# Nanobody replacements against a YdhG-like domain-containing protein

The target, a YdhG-like domain-containing protein from Actinomycetes: MTMNRNSEVDAFMETVGHPQKEAVEYLRAVILEAEPELTEQVKWNAPSFCRDGTDRITFQLKSRDVQLIFHRGVAVKDDAATFSFEDPSGLLKWRTADRGLVTFKDLDDIKAHEEAFVGLVGRWVRA

The starting nanobody, numbered sequentially along its chain: DVQLQASGGGSVQAGGSLRLSCVASQNTSSLFAMGWYRQVPGSQRERVALIVGAITGYAGSVEGRFTISRDNAKNSIYLQMNNLKPEDSAVYYCRALLRPLYWGQGTQVTVSS

The two are predicted to dock like this:
């Protein structure tokens, strides 16, 4: 079984009022299809994708843009200052040494960068 | 959980067209995300088309030539394949993306030069 669908996330998304909800759901489907080892849950009032018990990628739904936070969970990591990750796509905009933001303006923007984004996701969740 | 049956494959000369059909055992309006995949023996499955709600997406190699559509009244999705090329030859599968994995039997498409 390679699909990690969670019915609680489905139910949460039915209640979401985001102006680009379909684009959020498109990207959710793309992430889960590309990385079958990820699981999903609702955290911080958004869909969040987990690997090995740690949330790694979480939607940010407070912006009208489609945004994802790439991170290493809730706890401040002792090695945050030495963490290194290379993003040749340029999609990831760093907020801290180990936390970054990916922003898409709309669905056309997602489609234009989908291949690069999927590559970024795969490299990130293994880092 | 959900069973999907692909059909409509066959042999066609390059430049020709085929329309694949996929019938679901459940109401497709509840499936939300569905897709078409293809596989050549010895290779990994490749997604060629995706439909999420009303939104469609395509692999670059088929964009402009293939069209995915959904008919919820018939619990079906379709793949219209135009201007077929020999490299489109593969077994084609349909799938509900946010459901447990089930590949089932695919439908063979063979495009001759």
């Amino acid at each position: 079984m390679t699909m990690n669908r969670n019915s609680e996330v489905d139910a949460f998304m039915e209640t979401v009022g985001h102006p680009q909800k379909e684009a959020v759901e498109y990207l959710r489907a793309v992430i889960l299809e590309a990385e079958p080892e990820l699981t999903e849950q609702v955290k911080w009032n958004a869909p969040s994708f987990c690997r090995d018990g740690t949330d790694r990628i979480t939607f940010q739904l407070k912006s009208r843009d489609v945004q994802l936070i790439f991170h290493r969970g809730v706890a401040v990591k002792d090695d945050a200052a030495t963490f290194s990750f290379e993003d040749p796509s340029g999609l990831l905009k760093w907020r801290t040494a180990d936390r970054g933001l990916v922003t898409f303006k709309d669905l056309d923007d997602i489609k234009a960068h989908e291949e690069a984004f999927v590559g970024l996701v795969g490299r990130w969740v293994r880092a | 959980d959900v069973q999907l049956q692909a059909s409509g494959g066959g042999s066609v000369q390059a430049g020709g067209s085929l329309r694949l059909s996929c019938v679901a055992s459940q109401n497709t309006s509840s499936l939300f995300a569905m897709g078409w995949y293809r596989q050549v023996p010895g290779s990994q499955r490749e997604r060629v088309a995706l439909i999420v709600g009303a939104i469609t997406g395509y692999a670059g190699s088929v964009e402009g030539r293939f069209t995915i559509s959904r008919d919820n009244a018939k619990n079906s999705i379709y793949l219209q394949m135009n201007n077929l090329k020999p490299e489109d030859s593969a077994v084609y599968y349909c799938r509900a993306l946010l459901r447990p994995l089930y590949w089932g039997q695919g439908t063979q498409v063979t495009v001759s030069s």

Every structure and every binding outcome described here comes from computational prediction, not from measurement.

## I55->M

What happens when methionine takes the place of isoleucine in the binder's CDR2? The design is predicted to bind much more weakly than the start. I55 rests against the target's E22, Y26 and L107, whereas with M55 the complex has no reliable pose. Both side chains are hydrophobic, so this patch may prefer a compact, branched shape to a long, flexible one.

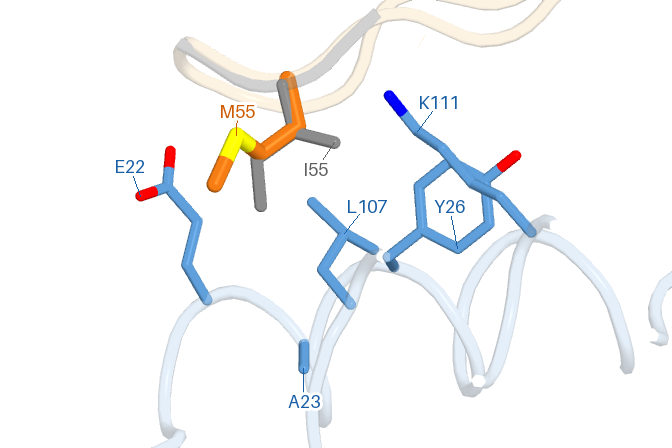
I55->M near target E22, Y26 and L107, with the old side chain gray, the new one orange and target residues blue. Only one of the repeated predictions is pictured each time, with dashes for its possible hydrogen bonds; the description keeps to bonds found in a majority of the models.

## F32->W/I55->M

How does the same methionine fare alongside a tryptophan in CDR1? Predicted affinity falls relative to the start. The binder's F32 lies against target E25 and I55 against the patch around Y26, but the variant cannot be placed with confidence. M55 was deleterious in the prediction on its own, so this says little about the larger ring at 32.

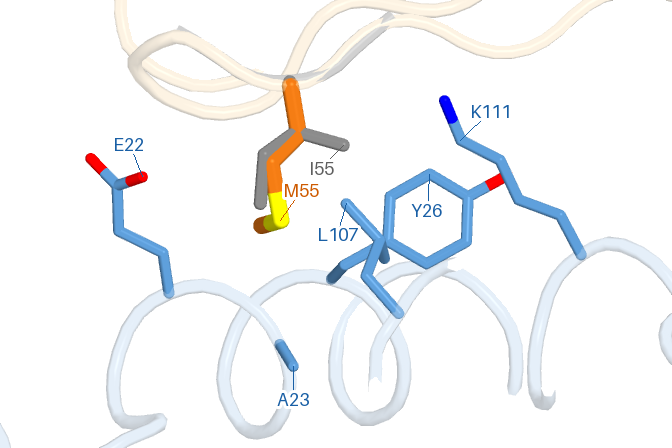
I55->M, laid onto the earlier pose, beside target E22, Y26 and L107.

## A54->S/R99->Y

What about a serine in CDR2 together with a tyrosine in CDR3? The pair is predicted to impair binding. The binder's A54 only grazes target E22, and its R99 sits near another positive charge, target R5. Removing that repulsion might seem helpful, yet the new pose is uncertain, and the contacts do not reveal which replacement is responsible. The start remains the running best.

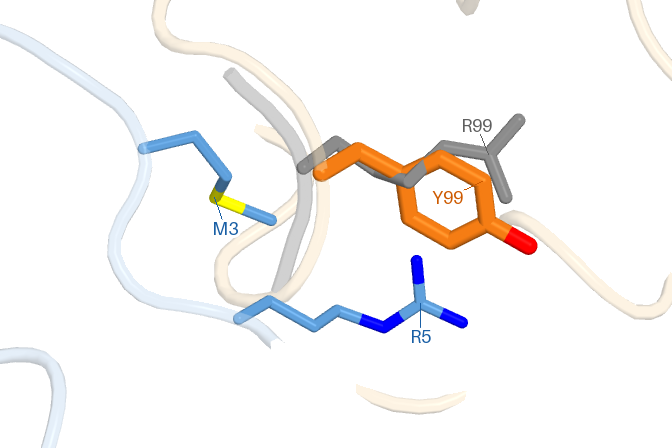
R99->Y next to target M3 and R5.

## S30->T/P100->F

How does the binder respond to threonine in CDR1 and phenylalanine in CDR3? It is predicted to bind much more tightly, and this design becomes the running best. The binder's S30 had no consistent contact, and T30 just reaches target R5. Where P100 only brushed target M1, F100 lies along M1, T2 and M3, whose methionines offer flexible, nonpolar surface.

The pose also shifts. Binder F32 gains contact with target R5, R28 and A29, while binder Y37, V52 and L98 lose packing against E33, E25 and R5, respectively. A better hold on the target's N-terminus is a plausible explanation, though the two replacements cannot be separated.

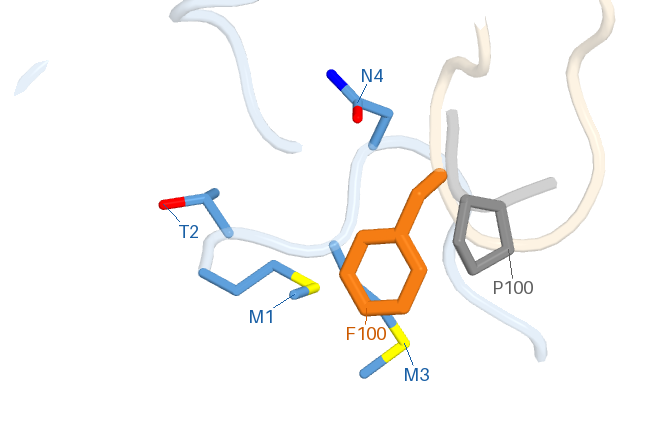
P100->F alongside target M1, T2, M3 and N4.

## L50->E/V52->L/F100->I

What follows from two replacements in CDR2 and one in CDR3? Predicted binding is far weaker than for the running best, with no dependable pose. Before the change, binder L50 contacts target Y26, V30 and E33, V52 contacts Y26 and A29, and F100 covers M1 to M3. A glutamate at 50 would put negative charge on a partly hydrophobic surface beside target E33, which could be costly, but any of the three may contribute.

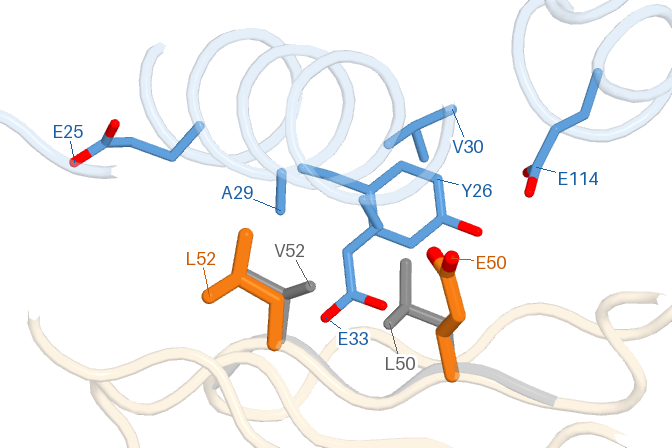
L50->E/V52->L, laid onto the earlier pose, facing target Y26, A29, V30 and E33.

## I55->V/F100->G/L101->I

Where do valine in CDR2 and glycine and isoleucine in CDR3 lead? This combination is predicted to bind more weakly. Binder V55 keeps the same three partners as I55, but G100 retains only glancing contact with target T2 and N4. Binder L101 had a backbone hydrogen bond to target N4 and nestled against N4, E33 and P36, of which I101 keeps just P36. Although binder R95 gains contact with target E33, the looser CDR3 seems the likeliest cause.

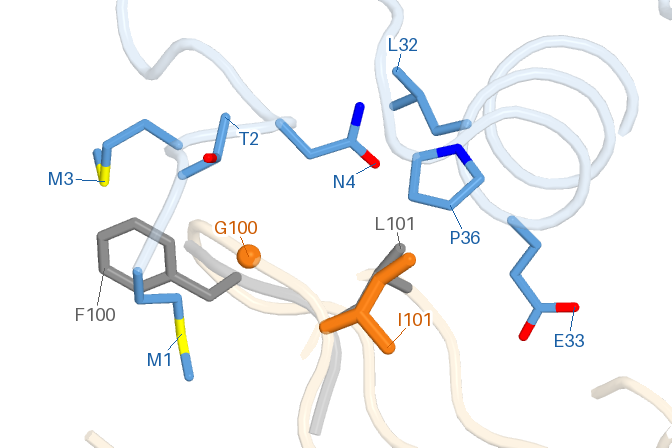
F100->G/L101->I among target M1 to N4, E33 and P36.

## V52->L

What does the CDR2 leucine do on its own? Predicted affinity drops sharply. The binder's V52 sits against Y26 and A29 on a target helix, and with L52 no convincing pose emerges. Leucine is only one carbon larger, which suggests little spare room here. This replacement could by itself account for the earlier result with L50->E/V52->L/F100->I.

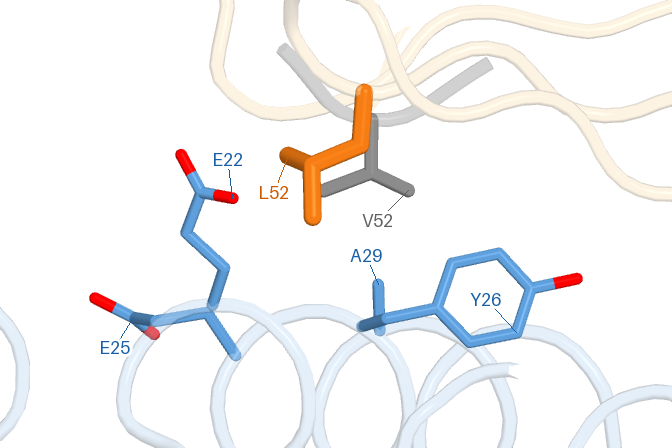
V52->L opposite target E25, Y26 and A29.

## G57->I/L101->N

How do isoleucine in CDR2 and asparagine in CDR3 work together? They are predicted to be strongly deleterious. Binder G57 lightly touches target Y26, and L101 sits among target N4, E33 and P36, but the variant's placement is unreliable. Isoleucine may crowd a spot that had no side chain, or polar asparagine may substitute poorly for leucine's nonpolar contacts.

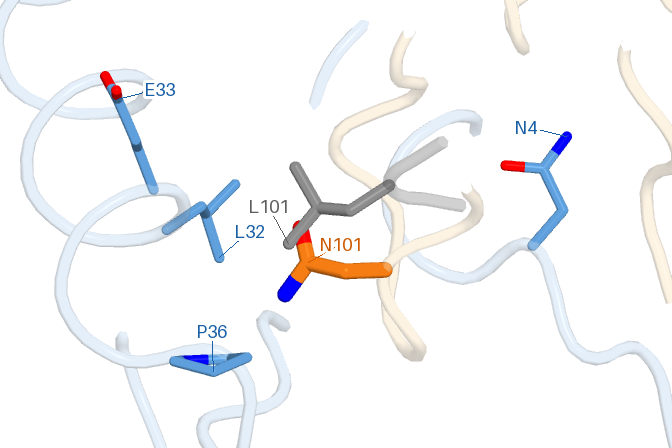
L101->N near target N4, E33 and P36.

## L97->Y

What if a CDR3 leucine becomes tyrosine? The design is predicted to bind far more weakly. Binder L97 leans on target L32. Y97 keeps that contact, adds packing against target R5, and forms hydrogen bonds to N4 and the backbone of R5.

Elsewhere, though, binder F32 loses target E25, L50 loses Y26, and R99 loses its backbone pairing with N4. The ring seems to make its own contacts at the expense of the wider fit.

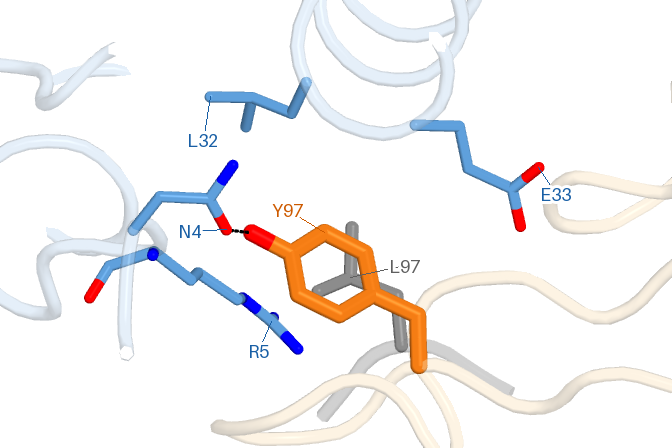
L97->Y with target N4, R5 and L32.

## L98->Y

And tyrosine one position further along CDR3? This replacement is predicted to improve binding, and it joins the running best. Binder L98 and Y98 both make only marginal contact with target R5, so the contacts do not explain the gain. A position at the edge of the interface may simply have more room for a ring.

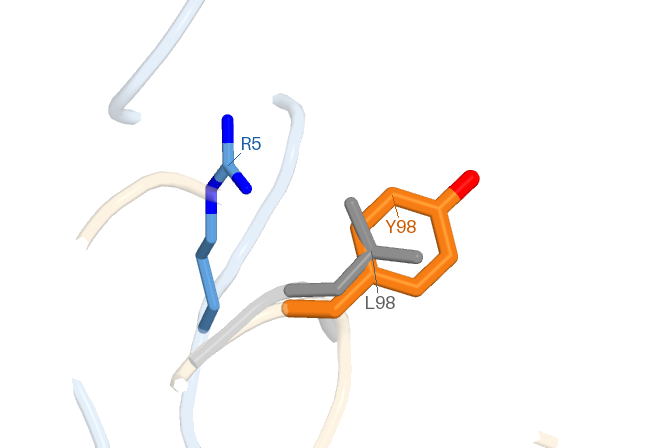
L98->Y beside target R5.

## L31->I/R99->N/F100->A

What comes of isoleucine in CDR1 with asparagine and alanine in CDR3? Predicted affinity rises, and all three are carried into the running best. Binder I31 skims target R5, as L31 did. N99 preserves the contact that R99 made with target M3, along with its backbone-to-backbone hydrogen bonds to N4 and R5. A100 gives up target T2 but still meets M1 and M3, and binder Y98 gains a backbone hydrogen bond to R5.

CDR3 may now settle more closely along the target's N-terminus. No single replacement can take the credit, but position 100 evidently does not need a ring.

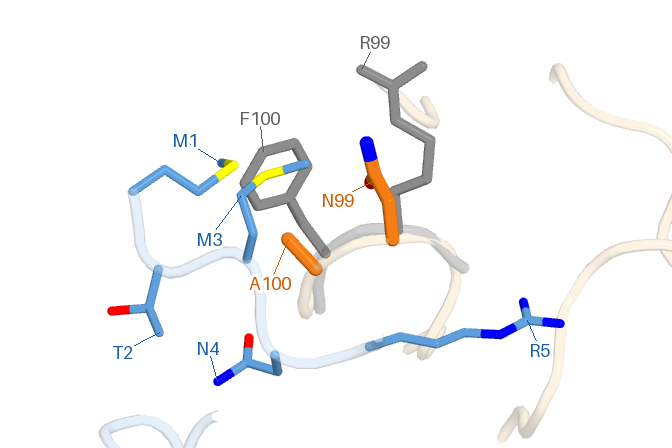
R99->N/F100->A along target M1 to R5.

## A100->P/L101->P

What is the effect of consecutive prolines in CDR3? They are predicted to impair binding severely. Binder A100 contacted target M1 and M3, while P100 hardly reaches M1. P101 has no lasting contact, forfeiting leucine's packing and its backbone hydrogen bond to target N4.

Binder T30, L50 and R95 also lose interactions with target R5 or E33, despite new contacts from binder V52 and L97. Proline restricts the backbone and lacks an amide hydrogen, so the loop probably cannot keep its shape.

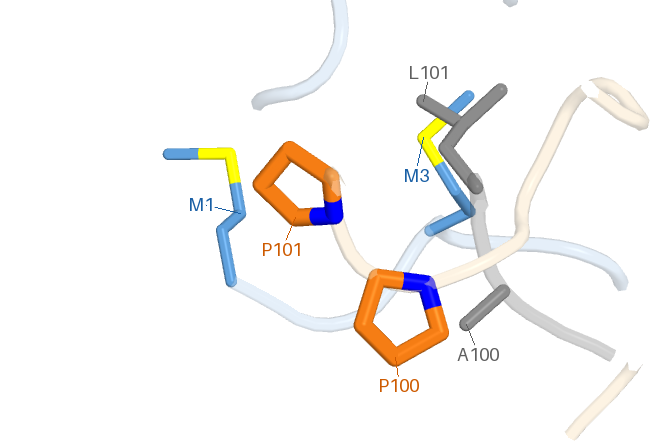
A100->P/L101->P near target M1 and M3, with the old binder laid onto the new pose.

## L101->V/Y102->L

How does the end of CDR3 fare with valine and leucine? Predicted binding is much weaker. Binder V101 trades leucine's hold on target N4, E33 and P36 for a faint touch on M1, and L102 loses the contact Y102 had with M1. Binder L97 picks up target E33, but T30 loses its hydrogen bond to R5, and L50 leaves V30 and E33. The smaller side chains may lack the reach to anchor this end of the loop.

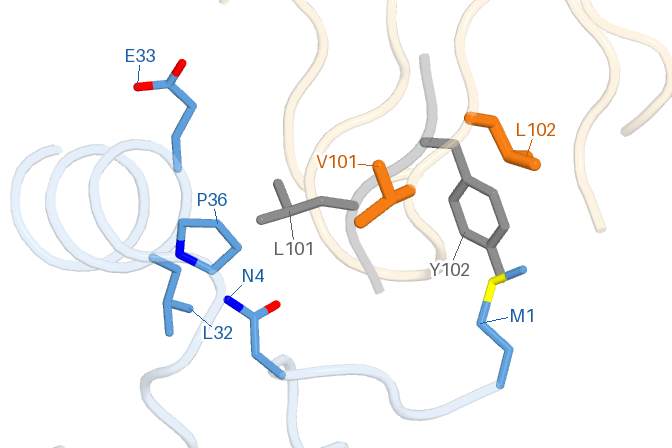
L101->V/Y102->L with target M1, N4, E33 and P36.

## T30->Y

Does tyrosine in place of the CDR1 threonine make a difference? It is predicted to be roughly neutral, and the running best keeps T30. Both binder residues form a backbone hydrogen bond to target R5. That bond does not use the binder's side chain, which may explain the tolerance.

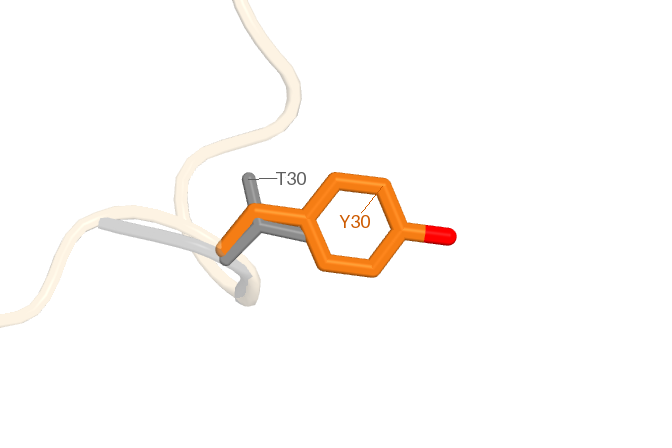
T30->Y, with no target residue close enough to be drawn.

## A33->H/V52->M

What about histidine in CDR1 with methionine in CDR2? Predicted affinity falls steeply, and no trustworthy pose remains. Binder A33 lies just within reach of target A29 and E33, while V52 rests on Y26 and A29. Both replacements add bulk over the same helix. Crowding would agree with the V52->L result, although the histidine's share is unknown.

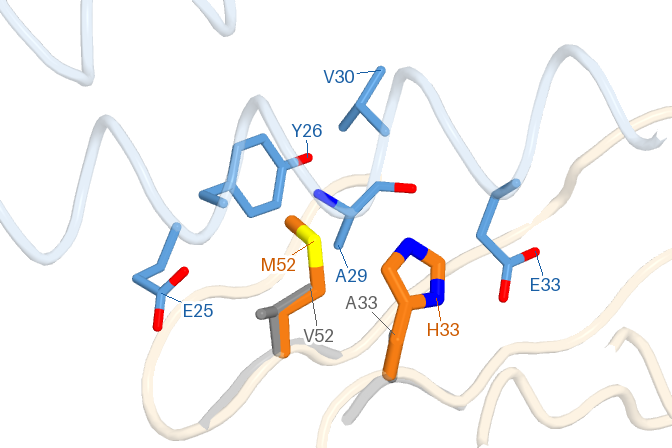
A33->H/V52->M, laid onto the earlier pose, over target Y26, A29 and E33.

## L97->I

How does CDR3 take a swap of leucine for its isomer? The design is predicted to bind much more weakly. Binder L97 contacts target L32, whereas I97 meets R5, A29 and E33 instead. Binder T30 loses its hydrogen bond to target R5, L50 loses E33, and N99 loses its backbone pairing with N4. As with tyrosine, a different shape at 97 appears to disturb the surrounding interface.

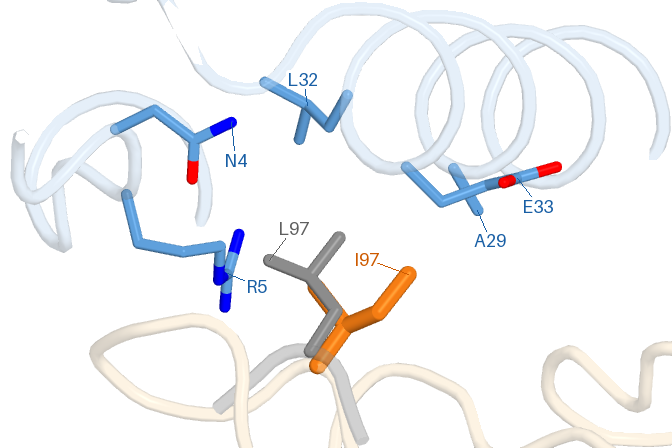
L97->I among target R5, A29, L32 and E33.

## N99->R

What happens when arginine returns to this CDR3 position? Predicted binding is essentially unchanged, so N99 stays. Either binder residue contacts target M3 and pairs its backbone with N4 and R5. The main chain seems to matter more than charge here, which suggests that the earlier gain from L31->I/R99->N/F100->A owed little to the asparagine.

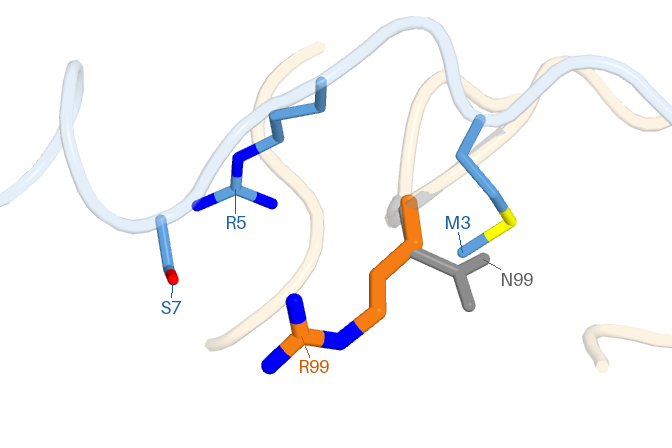
N99->R near target M3, R5 and S7.

## The overall best design

The best design carries S30->T/L31->I/L98->Y/R99->N/P100->A. It has a confidently modelled interface and is predicted to bind much more tightly than the start.

Its sequence: DVQLQASGGGSVQAGGSLRLSCVASQNTSTIFAMGWYRQVPGSQRERVALIVGAITGYAGSVEGRFTISRDNAKNSIYLQMNNLKPEDSAVYYCRALYNALYWGQGTQVTVSS

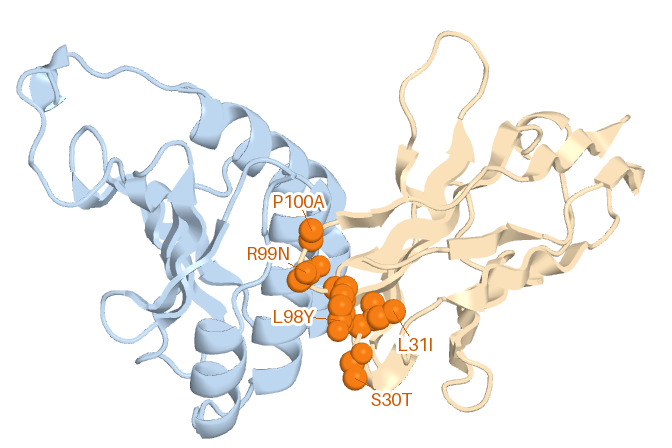
The final complex, with the target pale blue, the binder pale orange and the side chains that differ from the start as orange spheres.

## What this target wants from a binder

The predictions favor a CDR3 that follows the target's N-terminal loop, M1 to R5. Binder Y98, N99 and L101, joined by T30 from CDR1, hold N4 and R5 through backbone hydrogen bonds. Side chains have some freedom here: threonine or tyrosine at 30, asparagine or arginine at 99, and alanine or phenylalanine at 100 against the target's methionines. Tyrosine is preferred to leucine at 98. Leucine is favored at 97, against target L32, and at 101, against N4, E33 and P36, with Y102 covering M1.

On the target's helices, the predictions favor closely fitted hydrophobic side chains: binder F32 against E25, R28 and A29, L50 against V30 and E33, V52 against Y26 and A29, and I55 against E22, Y26 and L107. Polar contacts complete the modelled interface, although no replacement tested them. Binder R47 and R95 form salt bridges with target E114 and E33, respectively, Y37 hydrogen-bonds to E33, and the T56 backbone bonds to K111.

The predictions argue against longer side chains at binder position 52, methionine at 55, and tyrosine or isoleucine at 97. Every design that replaced L101 also had weaker predicted binding, though each carried other replacements, as did those with glutamate at 50 or histidine at 33. Above all, the predictions favor preserving the CDR3 backbone bonds and the helix packing together, since new local contacts did not make up for disturbing them.